# Tuning a nanobody against a bacterial LamG domain

The starting design is a nanobody with this sequence: EVQLLESGGGEVQPGGSLRLSCAASGFTFGGYWMSWYRQAPGKQREWVSTIRRSGRTHYAESVKGRFTISRDNAKNTLYLQMSSLRAEDTAVYYCAKIRGLVLAKSPSDVDYWGQGTLVTVKP

Its target is a bacterial LamG domain-containing protein, or possibly one domain of it: MNGLELWLRSDMGVVAKQGRVSRWLDQSGHGRDGIMDSAPKQPALIAAALNALPVVRFDGAQSLYLKTPLQPEAFTVFVVGKNNERDETFSMILGPGGNLPNNQLRWENGSEVLAVGRGNDLPAVRTSVGDTRAYHLLTARYDGTTLDIHMNGDLAGSHKVKTTGPWVLAQVGAYFSEAYGKADLAEVLIYSQAFPAAERASVEAELKSWYGLR

Numbering runs sequentially along each chain, without an antibody scheme. The binder's CDR3 sets Leu101 into a hydrophobic patch around target Trp7, Leu189 and Leu207. CDR1 lies against target Arg9 and Met12, while CDR2 meets the helix carrying target Glu206. None of these binders has been made or tested; all structures and outcomes are computed.

## 1. Y32V and G100Y

Binder Tyr32 rests on target Trp7 and Met12 and hydrogen-bonds to Gln27. Binder Gly100 grazes target Leu4, Trp7 and Tyr191. Do Y32V and G100Y improve predicted binding?

Result: No, predicted binding worsens, and the mutant cannot be placed reliably. Lost aromatic packing, crowding at position 100, or both may be responsible.

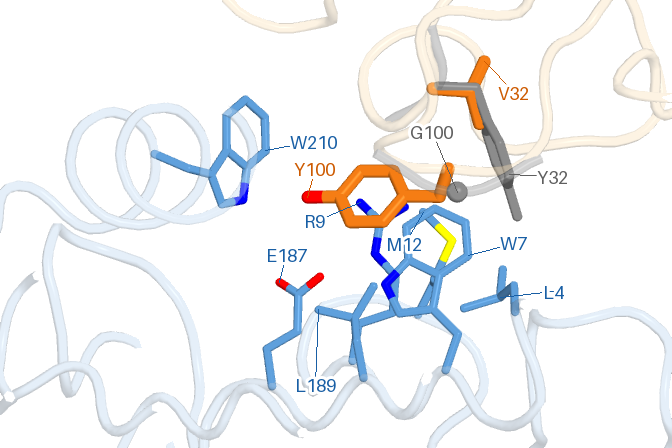
Y32V and G100Y overlaid on the earlier pose, with old side chains gray, new ones orange, and target residues including Leu4, Trp7 and Met12 blue. The close-ups each come from a single predicted structure, whose polar contacts are dashed; the text follows the consensus of the predictions, so the two can differ.

## 2. S108T

Binder Ser108 hydrogen-bonds to the backbone of target Met1. Does S108T gain or lose predicted affinity?

Result: It loses predicted affinity, and its pose is uncertain. Threonine keeps the hydroxyl, but its extra methyl may hinder that bond.

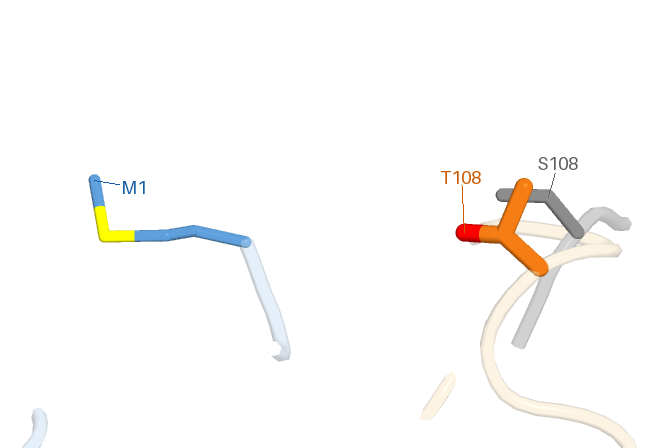
S108T beside target Met1.

## 3. R52L and L101G

Binder Arg52 forms a salt bridge with target Glu206 and hydrogen-bonds to Ser202. Binder Leu101 contacts target Trp7, Leu189, Val203, Glu206 and Leu207. How does R52L with L101G compare with the running best?

Result: It is predicted to fall behind, with no dependable pose. Glycine probably leaves the hydrophobic patch unfilled, though losing arginine may also matter.

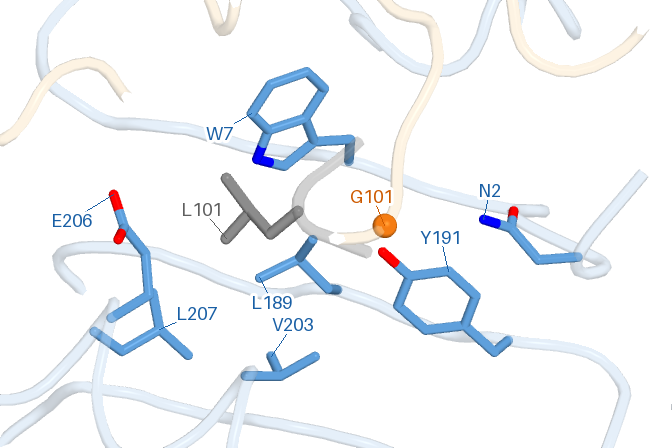
L101G overlaid on the earlier pose, near target Trp7, Leu189 and Leu207.

## 4. G30R and V102L

Binder Gly30 grazes target Trp210, while binder Val102 lies against target Asn2, Tyr191, Phe195 and Glu199. Do G30R and V102L improve predicted binding?

Result: Yes, predicted binding improves, and this mutant becomes the running best. Binder Leu102 trades target Tyr191 for Val203, and binder Arg30 only brushes target Asp11. Elsewhere, binder Ser54 gains contact with target Trp210, while binder Trp33 and Arg52 lose their hydrogen bonds. Leucine's longer reach may suit this partly hydrophobic surface, but neither mutation can be credited alone.

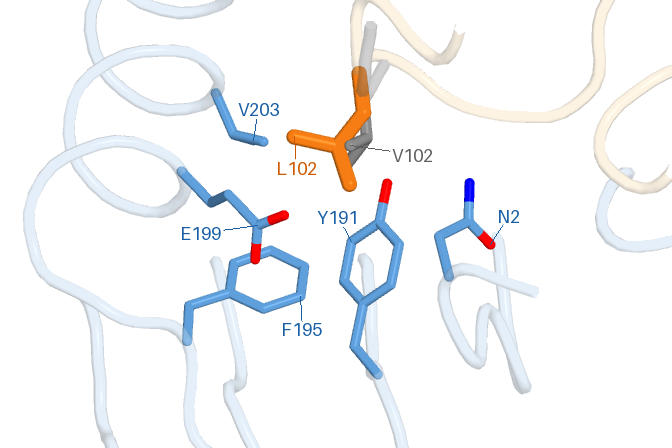
V102L among target Asn2, Tyr191, Phe195, Glu199 and Val203.

## 5. G31W and Y32L

The backbone of binder Gly31 hydrogen-bonds to target Arg9, and binder Tyr32 contacts target Trp7, Met12 and Gln27. Does G31W with Y32L gain or lose predicted affinity?

Result: Predicted affinity drops sharply, and no clear pose emerges. Tryptophan may crowd the backbone bond, and leucine may replace the aromatic ring poorly.

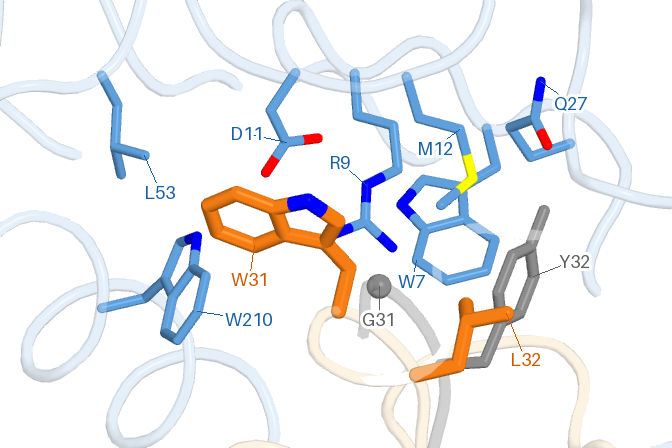
G31W and Y32L near target Trp7, Arg9, Met12 and Gln27.

## 6. R52M

Binder Arg52 forms a salt bridge with target Glu206. How does R52M stack up against the running best?

Result: It trails in predicted binding, and its placement is uncertain. Neutral methionine cannot form the salt bridge, which this design may rely on.

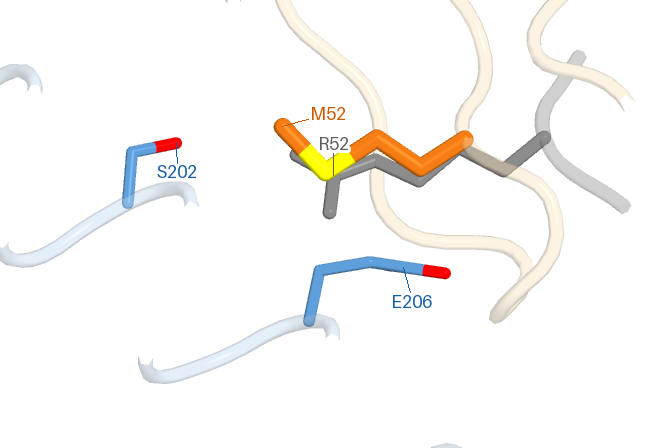
R52M beside target Ser202 and Glu206.

## 7. G31Q and R53Y

Binder Gly31 bonds through its backbone to target Arg9. Binder Arg53, despite lying near that positive charge, forms salt bridges with target Glu187 and Glu206 and leans on Trp210. Do G31Q and R53Y strengthen predicted binding?

Result: No, predicted binding is far worse, with no reliable pose. Tyrosine cannot pair charges with the glutamates, and glutamine may not fit where glycine does; either could explain the loss.

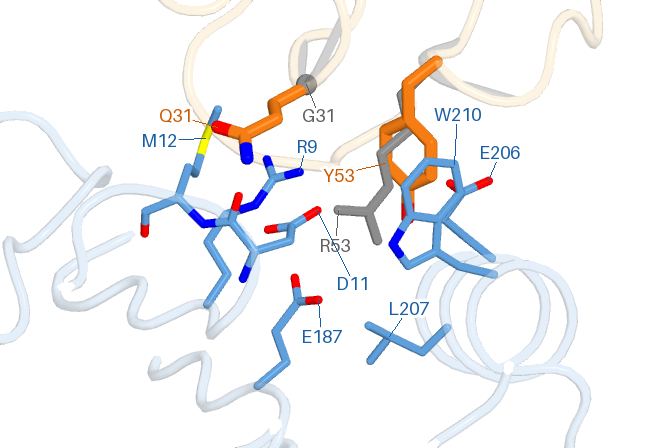
G31Q and R53Y overlaid on the earlier pose, near target Arg9, Glu187, Glu206 and Trp210.

## 8. W33N

Binder Trp33 presses against target Glu206. Does W33N gain or lose predicted affinity?

Result: It gains predicted affinity and becomes the running best. Binder Asn33 hardly reaches target Glu206, but the backbone of binder Ser54 now hydrogen-bonds to it. Binder Arg52 exchanges its salt bridge for packing against that glutamate and a hydrogen bond to target Ser202. Although some packing is lost elsewhere, removing the bulky ring may let CDR2 settle better against the helix.

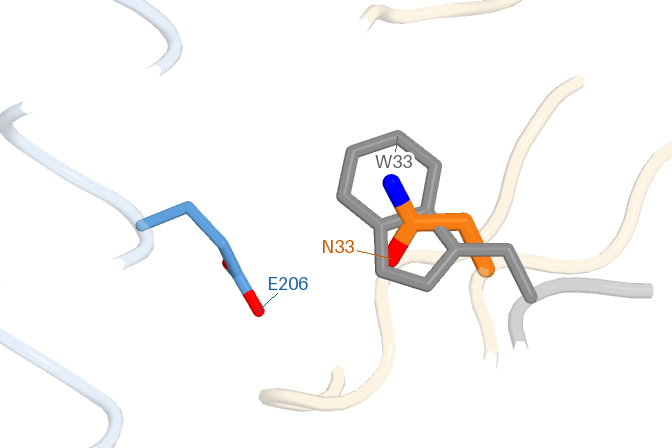
W33N beside target Glu206.

## 9. R53T

Binder Arg53 still pairs with target Glu187 and Glu206 and rests on Trp210. Where does R53T stand against the running best?

Result: Behind it, by prediction. Binder Thr53 hydrogen-bonds to target Glu206 through both backbone and side chain, and binder Arg52 regains its salt bridge. These apparently fail to replace arginine's reach and charge at position 53.

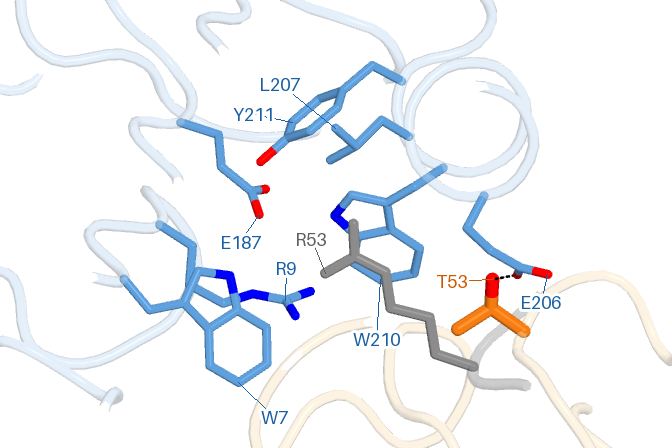
R53T near target Arg9, Glu187, Glu206 and Trp210.

## 10. R53W and R56M

Binder Arg53 bridges target Glu187 and Glu206, whereas binder Arg56 only skims target Ala205 and Glu206. Do R53W and R56M improve predicted binding?

Result: No, predicted binding is much weaker, and the pose is unresolved. Losing the salt bridges is a plausible cause, given R53T, but tryptophan's bulk or R56M may add to it.

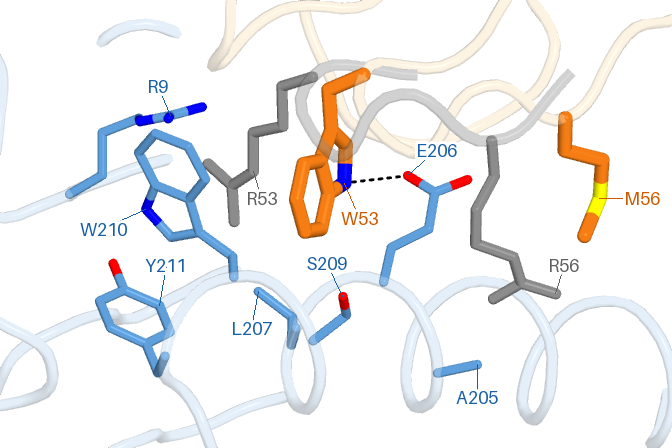
R53W and R56M near target Ala205, Glu206 and Trp210.

## 11. G100M

Binder Gly100 makes only faint contact with target Leu4, Trp7 and Tyr191. Does G100M raise or lower predicted affinity?

Result: It lowers predicted affinity greatly, leaving no trustworthy pose. Faint contact need not mean spare room: the loop may need glycine's small size or flexibility to seat binder Leu101.

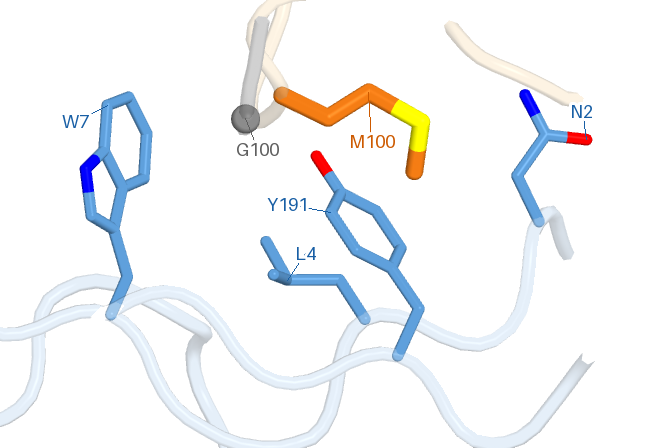
G100M among target Asn2, Leu4, Trp7 and Tyr191.

## 12. S54R and G100A

Binder Ser54 hydrogen-bonds to target Glu206 through backbone and hydroxyl, and binder Gly100 brushes target Leu4, Trp7 and Tyr191. How does S54R with G100A compare with the running best?

Result: It is predicted to lag far behind and cannot be positioned with confidence. Arginine may disrupt the serine's bonds, or even a methyl may be too much at position 100.

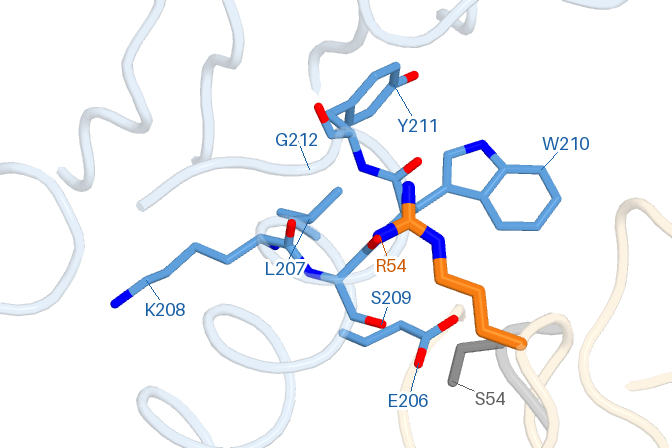
S54R overlaid on the earlier pose, near target Glu206, Ser209 and Trp210.

## 13. L101N

Binder Leu101 nestles against target Trp7, Leu189, Val203 and Leu207, with a backbone hydrogen bond to Tyr191. Does L101N help predicted binding?

Result: No, predicted binding is far worse, with no convincing pose. Asparagine is similar in size but polar, suggesting that this patch needs a hydrophobic partner.

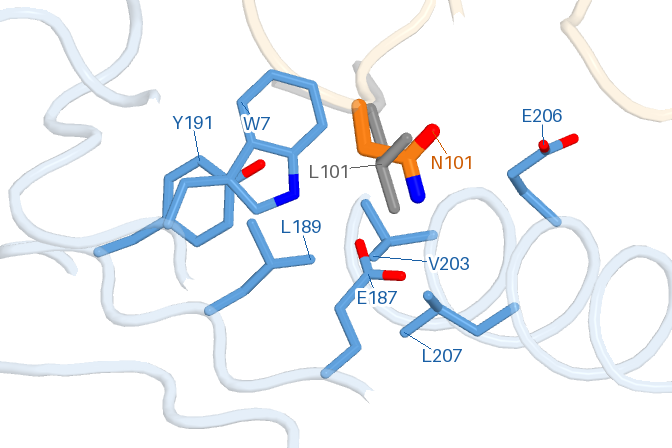
L101N among target Trp7, Leu189, Val203 and Leu207.

## 14. R52M

Binder Arg52 now hydrogen-bonds to target Ser202 and lies against Glu206 without a salt bridge. Does R52M gain or lose predicted affinity here?

Result: It gains predicted affinity and becomes the running best. Binder Met52 keeps the packing against target Glu206, and binder Leu101 regains contact with that residue. The same mutation hurts in mutant 6, before W33N. With the salt bridge already gone, a flexible neutral chain probably suffices and may cost less to bury.

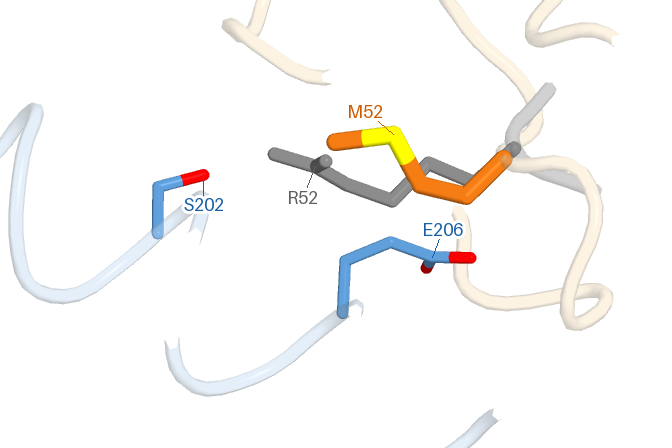
R52M beside target Ser202 and Glu206.

## 15. F29L

Binder Phe29 has no consistent contact with the target. How does F29L stack up against the running best?

Result: Roughly level in predicted binding, so it is not kept. Binder Leu29 also makes no lasting contact, and gains and losses elsewhere may cancel out.

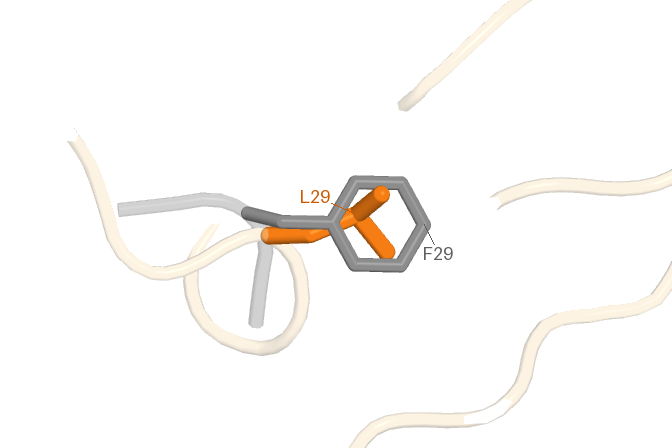
F29L, with no target residue near enough to draw.

## What this target wants

The best design carries G30R, W33N, R52M and V102L: EVQLLESGGGEVQPGGSLRLSCAASGFTFRGYNMSWYRQAPGKQREWVSTIMRSGRTHYAESVKGRFTISRDNAKNTLYLQMSSLRAEDTAVYYCAKIRGLLLAKSPSDVDYWGQGTLVTVKP

It is predicted to bind far better than the starting design, with moderate confidence in the modelled interface.

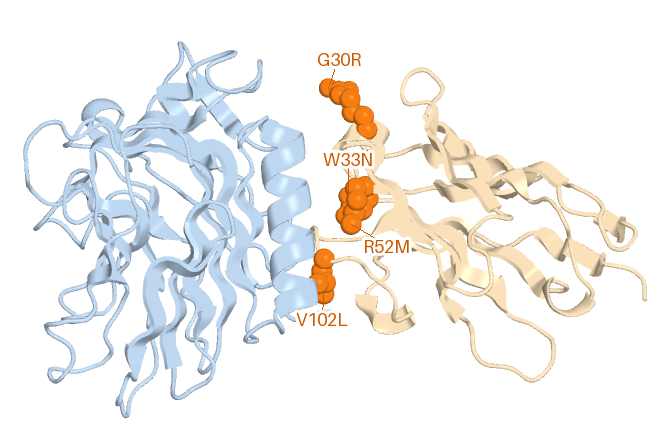
The final complex, with the target pale blue, the binder pale orange and the mutated side chains as orange spheres.

The predictions favor a hydrophobic CDR3, with binder Leu101 on the patch around target Trp7 and binder Leu102 beside target Phe195 and Val203. In CDR2, they favor a positive Arg53 reaching target Glu187 and Glu206, supported by hydrogen bonds from binder Ser54. Asparagine is preferred over tryptophan at binder position 33, and methionine helps at 52 only after that change.

They also favor keeping binder Gly100 and Ser108, and probably Gly31 and Tyr32, though these last two change only in paired mutations. The changes to avoid in the binder are added bulk at 100, a polar side chain at 101 and loss of the positive charge at 53.